Mutating a helical minibinder against a JAB domain protein

An arginine stood out as the only charged residue in a binding site otherwise made largely of valines, prolines and small polar side chains. It belonged to the target, a JAB domain-containing protein from Pseudomonadota, and the binder was a helical miniprotein of 89 residues. All structures and binding effects here came from model predictions, so experiments might show something different.

Target sequence: MRIEITPDVKVTLRRSLRAAGRREIGGVLMGEQIEPGHFRVVDMSVDNETGGRAHFVRSPEAHADALDAFFRRTENEYERFNYLGEWHSHPRFPVTPSVQDAASMVDLVHGERGIDFAVLLIVRLDWWRWIASSCTLFHRGHQPSVVEILEG

Starting binder sequence: MISIEELANKNYTLEEYKKIFEETWKKVQELLKEVPNAEQQRKEAEQIRDEIEELIKKTNDKNYIKLNVIKMHLVQMLKIIEELEKKLQ

Co-folded model of the target and the binder:
């Protein structure tokens, strides 16, 4: 799987990570399917309240509202525009998932929500402008795998 | 040395990840002797090393979650190697 991140989302990431400083923040990723196995992150939510948790988290209503607004804006074209996964920051640590992060994502894609796959994007702001990142694919019935992040 | 593409696209046994780790850590240490101004890369590589060593002690071939986390750490260590190699050129 390959993903790219739109310039608008990158701007929002940098702004949010600068504002959070050393706090871990995160949210959900909303994507566009370009072709099978290739997605574009076109929107995201930002949860500043609790820091660091790898799923849609402490304000489920806030993330649900963002996803509902995204669906309305994209005219319910769910096959093209949909939830893609989750993101959070590691402001002072490697951008690798913890065992807990990975386990939570495995539970998500094996759960009852009808989500068969999701990505986990972990980011860090370096030198107040560069985004270090990693991305992992979690797929029901499959081992987790590495996602290539396209530079674009 | 294994490429990031090869590492990313295959699943390995714990013993194979141990071998990949030993080779990549050795290469990082060699590069850190030669590359100036690499303190950030050193600190990050040492954190990754410590996390891989801890995971290796606490996992087996049946724990695919922990094996995947080891893989992700090794991918990041290979990226550090690429950064260090670019600085030598």
């Amino acid at each position: 799987m390959r993903i790219e991140i739109t310039p608008d989302v990158k701007v929002t990431l940098r702004r949010s990570l600068r504002a959070a400083g050393r706090r871990e923040i995160g949210g959900v990723l909303m994507g566009e399917q370009i072709e099978p196995g290739h997605f574009r992150v076109v929107d995201m939510s930002v949860d500043n309240e609790t820091g660091g948790r790898a799923h849609f988290v402490r304000s489920p209503e806030a993330h649900a509202d963002a996803l509902d607004a995204f669906f309305r804006r994209t005219e319910n074209e769910y096959e093209r525009f949909n939830y893609l996964g989750e993101w959070h920051s590691h402001p002072r640590f490697p951008v690798t998932p913890s065992v807990q992060d990975a386990a939570s994502m495995v539970d998500l894609v094996h759960g009852e929500r009808g989500i068969d796959f999701a990505v986990l994007l972990i980011v860090r702001l370096d030198w107040w402008r560069w985004i270090a990142s990693s991305c992992t694919l979690f797929h029901r019935g499959h081992q987790p795998s590495v996602v290539e992040i396209l530079e674009g | 040395m294994i490429s990031i593409e090869e590492l990313a696209n295959k699943n390995y046994t714990l013993e194979e990840y141990k071998k990949i780790f030993e080779e990549t850590w050795k290469k990082v240490q060699e590069l850190l002797k030669e590359v100036p101004n690499a303190e950030q890369q050193r600190k990050e590589a040492e954190q990754i090393r410590d996390e891989i060593e801890e995971l290796i002690k606490k996992t087996n071939d049946k724990n695919y979650i922990k094996l995947n986390v080891i893989k992700m750490h090794l991918v990041q260590m290979l990226k550090i190697i690429e950064e260090l190699e670019k600085k030598l050129q």

In the starting model, binder helix 4 lay across the target loop around Thr96, the helix containing Val99 and a second loop running from Gln143 to Val146. Binder helix 3 faced target Pro94 and the arginine, Arg124, while helix 1 and the loop after it reached target Val146 and Gln143. Each mutant was made from the running best and compared with it, beginning with this design.

The double mutant Val69→Lys and His73→Tyr scored far below the starting design. Both positions were on binder helix 4, where Val69 had rested against target Val99 and His73 had both packed against and hydrogen-bonded to target Thr96. The mutant could not be placed on the target with confidence, so it offered no new contacts to interpret. A charge beside a valine and a larger ring beside the threonine were both plausible problems, but this pair could not separate them.

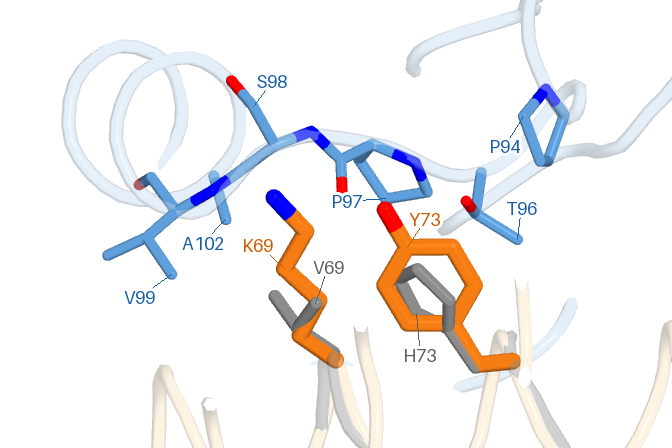
Val69→Lys and His73→Tyr laid onto the earlier design's pose near target Thr96 and Val99, with old side chains in gray, new ones in orange and target residues in blue. The close-ups each come from a single predicted structure, whose polar contacts are dashed; the text follows the consensus of the predictions, so the two can differ.

Val69→Phe, made alone, was predicted to impair binding severely. It kept a hydrophobic side chain opposite target Val99, yet no reliable bound pose emerged. Hydrophobicity alone was evidently not enough, and the likely reason was that an aromatic ring needed more room than the valine had occupied.

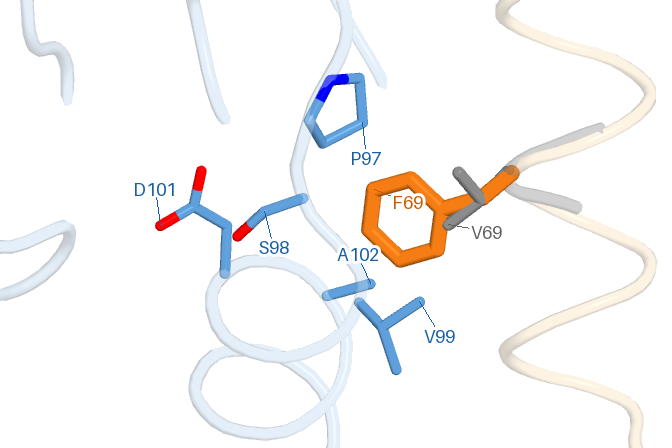
Val69→Phe laid onto the earlier design's pose, with target Pro97, Ser98, Val99 and Ala102.

With Glu5→Lys and Val75→Ile together, the binder scored far above the starting design, and this mutant became the running best. Position 5, on helix 1, had no lasting contact with the target as either residue. On helix 4, Val75 had only grazed target Val146, whereas isoleucine, one carbon larger, packed against it. Closing that hydrophobic gap was the more visible explanation, although the lysine could have contributed through overall charge or helix stability. Both mutations were carried forward.

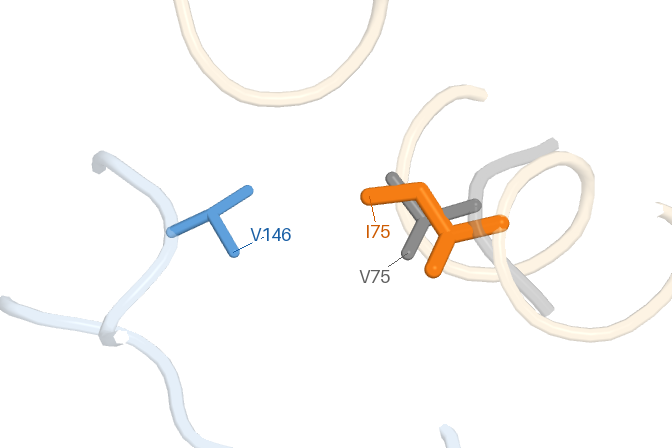
Val75→Ile beside target Val146.

Tyr64→Ile, on helix 4, scored below the running best. Tyrosine and isoleucine both lay against target Gln143, and the mutant even gained a hydrogen bond from binder Asn68 to the backbone of target Pro144, a bond present at the start but missing from the running best. The contacts therefore did not explain the decline. Perhaps a flat ring covered the glutamine better than a short, branched side chain could.

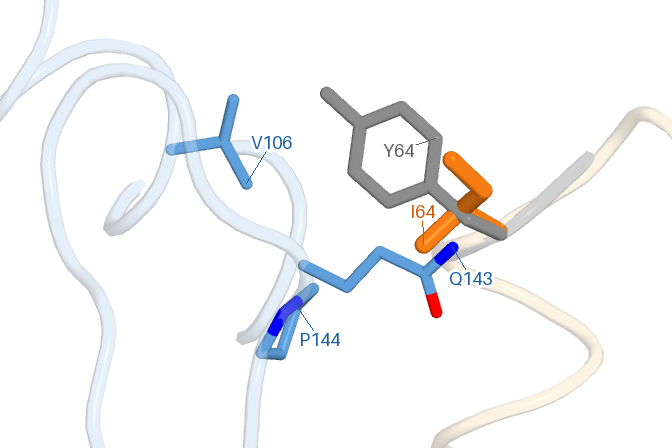
Tyr64→Ile with target Val106, Gln143 and Pro144.

Predicted binding improved with Glu51→Asp, which was kept. Neither acid at this helix 3 position held a steady contact with the target. Elsewhere, binder Asn68 regained its hydrogen bond to the backbone of target Pro144, and binder Met72 lost a contact with target Thr96. Any benefit seemed indirect, and the restored bond was an uncertain explanation because it had also appeared in the lower-scoring Tyr64→Ile mutant.

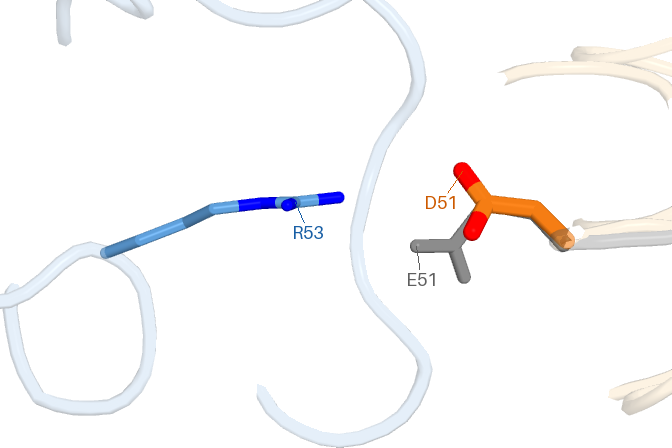
Glu51→Asp with target Arg53.

Met72→Ala was predicted to impair binding. The methionine, in the middle of the contact face of helix 4, had leaned on target Pro97, and alanine still touched that proline. Binder Gln76 also picked up a hydrogen bond to the backbone of target Ser133. Alanine presumably filled much less of the space between the chains, at a cost that the new bond did not repay.

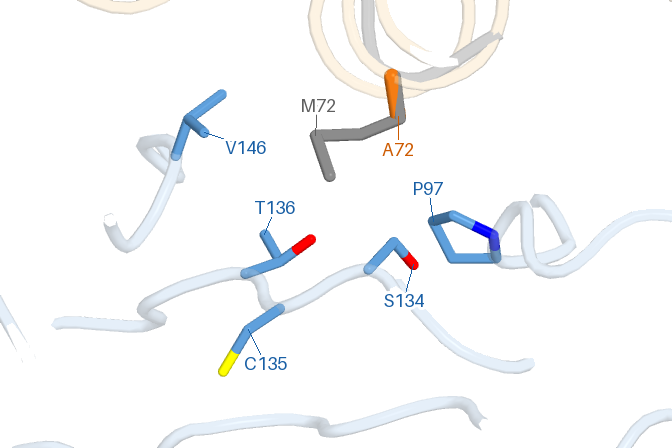
Met72→Ala among target Pro97, Cys135, Thr136 and Val146.

The Glu44→Asp mutant scored above the running best and took its place. From helix 3, both acids packed against target Pro94 and formed a salt bridge with target Arg124. The visible difference lay elsewhere, in a hydrogen bond gained between binder Gln76 and the backbone of target Ser133. Aspartate has one less rotatable bond than glutamate, so it may have held the arginine at a smaller cost in flexibility, or let the binder settle a little differently. The running best now carried Lys5, Asp44, Asp51 and Ile75.

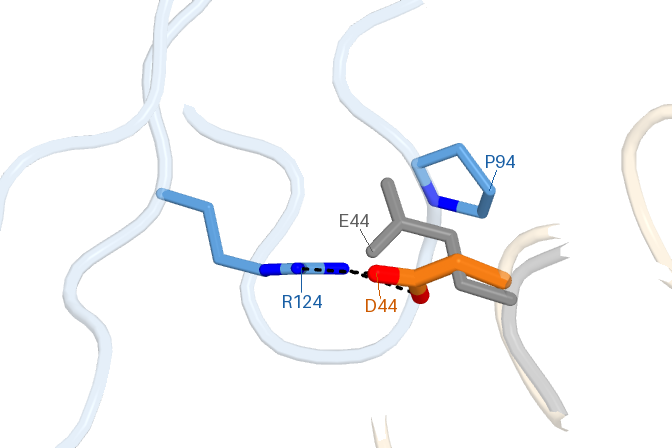
Glu44→Asp with target Pro94 and Arg124.

Val69→Ser scored far below the running best. The valine had been sitting against target Ser98 and Val99, and with serine the model found no dependable way to dock the binder. Serine was too small for crowding to be a likely cause, but it removed nonpolar surface and put a hydroxyl where it might have lacked a partner. Taken with the phenylalanine mutant, and consistent with the lysine-containing pair, this suggested that position 69 needed to be both compact and hydrophobic.

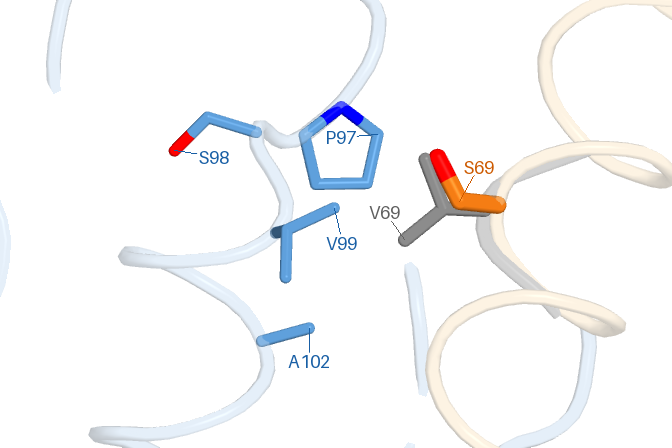
Val69→Ser with target Pro97, Ser98, Val99 and Ala102.

On helix 1, Ala8→Gly impaired predicted binding. The alanine's methyl group had packed against target Val146, which glycine hardly reached. Glycine also tends to destabilize helices, so the mutation may have both removed a small hydrophobic contact and loosened the helix that presented it.

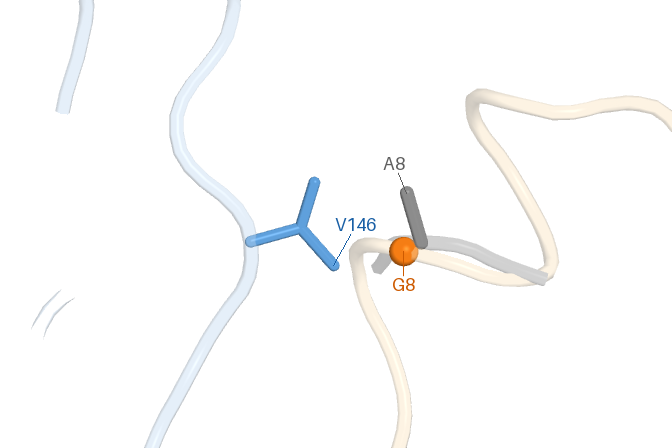
Ala8→Gly beside target Val146.

Asp44→Ala was predicted to impair binding by a wide margin. The salt bridge to target Arg124 disappeared, contact with target Pro94 became marginal, and binder Gln76 lost its hydrogen bond to the backbone of target Ser133. This put the earlier aspartate result in context: shortening the side chain apparently helped only while a carboxylate remained to pair with the arginine. Alanine generally favors helices more than aspartate does, which made the lost interactions a likelier cause than damage to the fold.

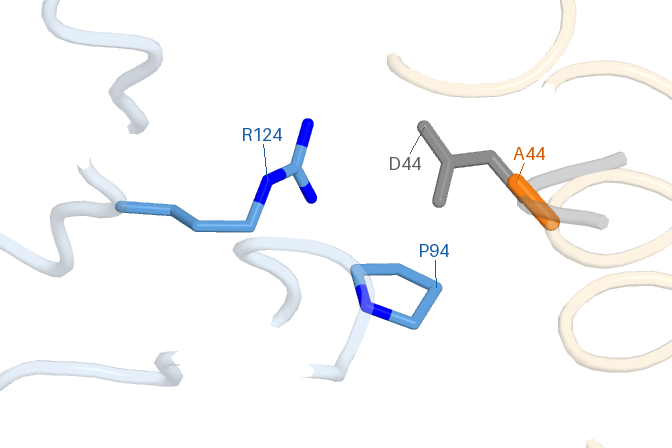
Asp44→Ala with target Pro94 and Arg124.

Met72→His scored about level with the running best, so methionine stayed. Histidine kept the contact with target Pro97, reached target Thr136 and Val146, and formed a hydrogen bond to that threonine. Binder Val69 also came against target Pro97, while binder Asn11 lost its hydrogen bond to target Gln143. That loss, or the cost of stripping water from a polar ring, may have cancelled the gains. Alongside the alanine result, it suggested that filling this space mattered more than the exact chemistry used to fill it.

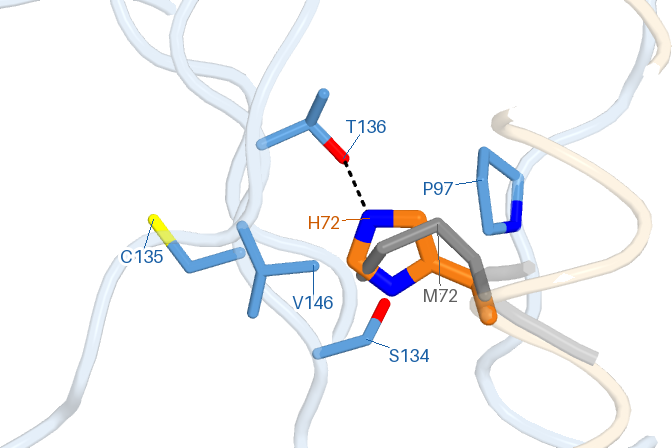
Met72→His among target Pro97, Cys135, Thr136 and Val146.

Combining Ile48→His with His73→Leu gave a mutant that scored far below the running best. Ile48, on helix 3, had covered target Pro94, and His73 had supplied its hydrogen bond to target Thr96. The mutant had no trustworthy bound arrangement. One mutation put a polar ring where a hydrocarbon had met the proline, and the other left a side chain unable to hydrogen-bond to the threonine. Either or both could have been responsible, and position 48 was never changed alone.

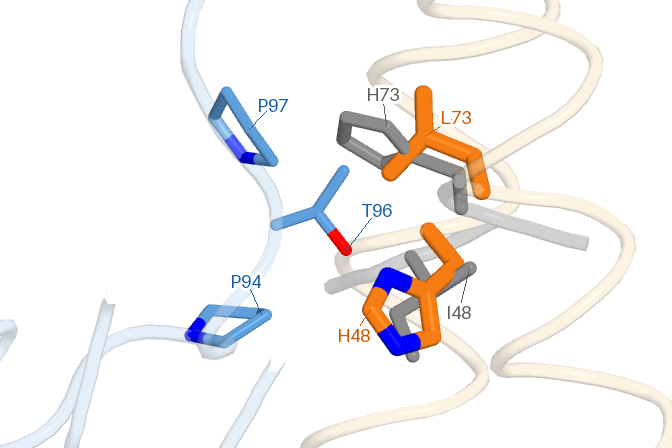
Ile48→His and His73→Leu with target Pro94, Thr96 and Pro97.

Leu55→Phe, on helix 3, scored below the running best. Leucine had only brushed target Val99, and phenylalanine made a fuller contact with it, so the contacts gave no reason for the drop. The ring might have crowded the binder's own helices, or its residues Lys66 and Val69, which already met the same target valine.

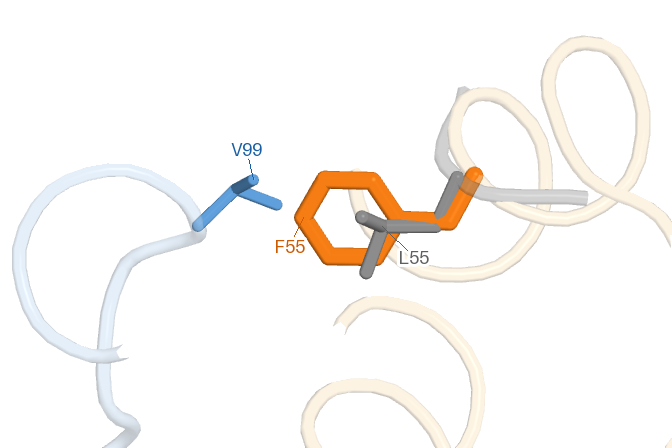
Leu55→Phe beside target Val99.

Modelled binding was greatly impaired by His73→Arg. Where histidine had fitted against target Thr96 and hydrogen-bonded to it, arginine left the binder without a convincing pose. Arginine can donate hydrogen bonds too, but it is longer, more flexible and positively charged, so the site probably depended on the size and geometry of the histidine ring. A mutation at position 73 alone was thus enough to disrupt the predicted complex, though that did not establish the cause in either double mutant that altered it.

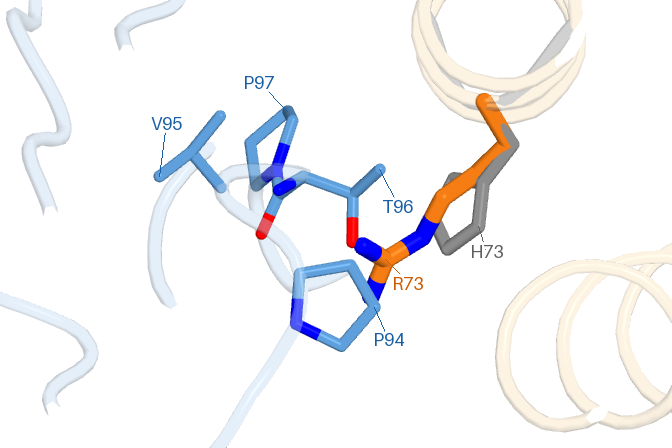
His73→Arg laid onto the earlier design's pose, with target Pro94, Val95, Thr96 and Pro97.

Ile75→Thr scored far below the running best. Isoleucine had packed against target Val146, and the smaller, more polar threonine made only glancing contact. Other parts of the interface shifted as well. Binder Asp44 lost its packing against target Pro94, binder Asn68 traded its hydrogen bond to the Pro144 backbone for one to target Gln143, and binder Met72 came against target Thr136 and Val146. The result supported a need for hydrophobic reach at position 75, without proving that isoleucine alone had produced the earlier gain.

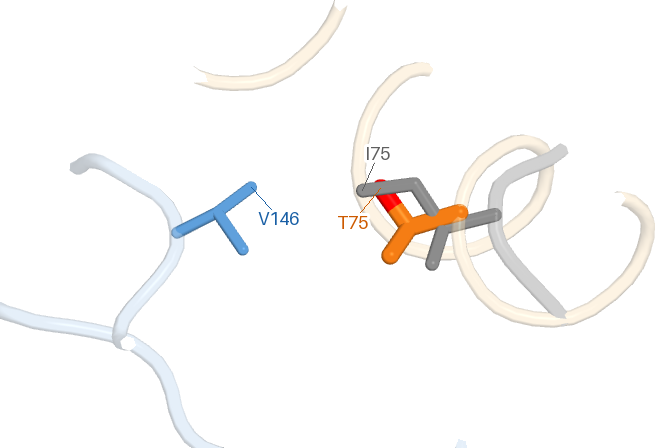
Ile75→Thr beside target Val146.

The best design overall carried Glu5→Lys, Glu44→Asp, Glu51→Asp and Val75→Ile. It scored far above the starting design, and its interface was predicted with confidence.

Final binder sequence: MISIKELANKNYTLEEYKKIFEETWKKVQELLKEVPNAEQQRKDAEQIRDDIEELIKKTNDKNYIKLNVIKMHLIQMLKIIEELEKKLQ

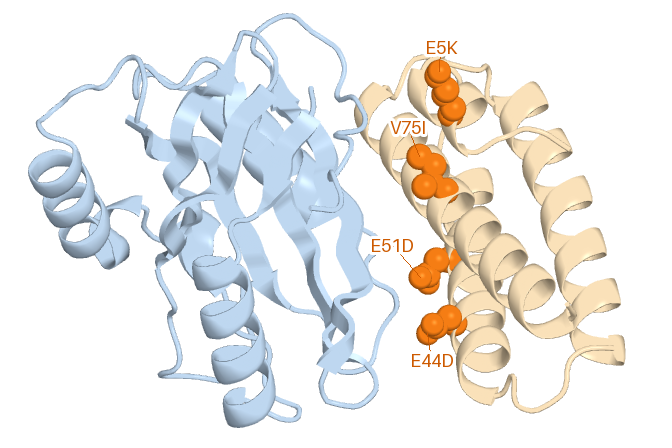
The whole final complex, with the target in pale blue, the binder in pale orange and the side chains that differ from the start as orange spheres.

Against this target, the predictions favored a closely fitted face on binder helix 4. That meant a compact hydrophobic valine at 69 against target Ser98 and Val99, a histidine at 73 hydrogen-bonded to target Thr96, and an isoleucine at 75 reaching target Val146. On helix 3 they favored an acid at 44 to pair with target Arg124, with aspartate ahead of glutamate. Supporting preferences in the binder were alanine over glycine at 8, tyrosine over isoleucine at 64, and a space-filling methionine or histidine at 72 over target Pro97. Aspartate at 51 was preferred without a clear structural reason, and the separate contributions of Lys5 and Ile48 remained unresolved.

The predictions most strongly disfavored a bulky or polar residue at 69, arginine in place of His73, loss of the acid at 44 and a small polar residue at 75. Added contact was no guarantee of improvement, as phenylalanine at 55 and histidine at 72 showed. The mutants that scored higher kept the chemistry of the interface and adjusted the reach of its side chains by a single carbon.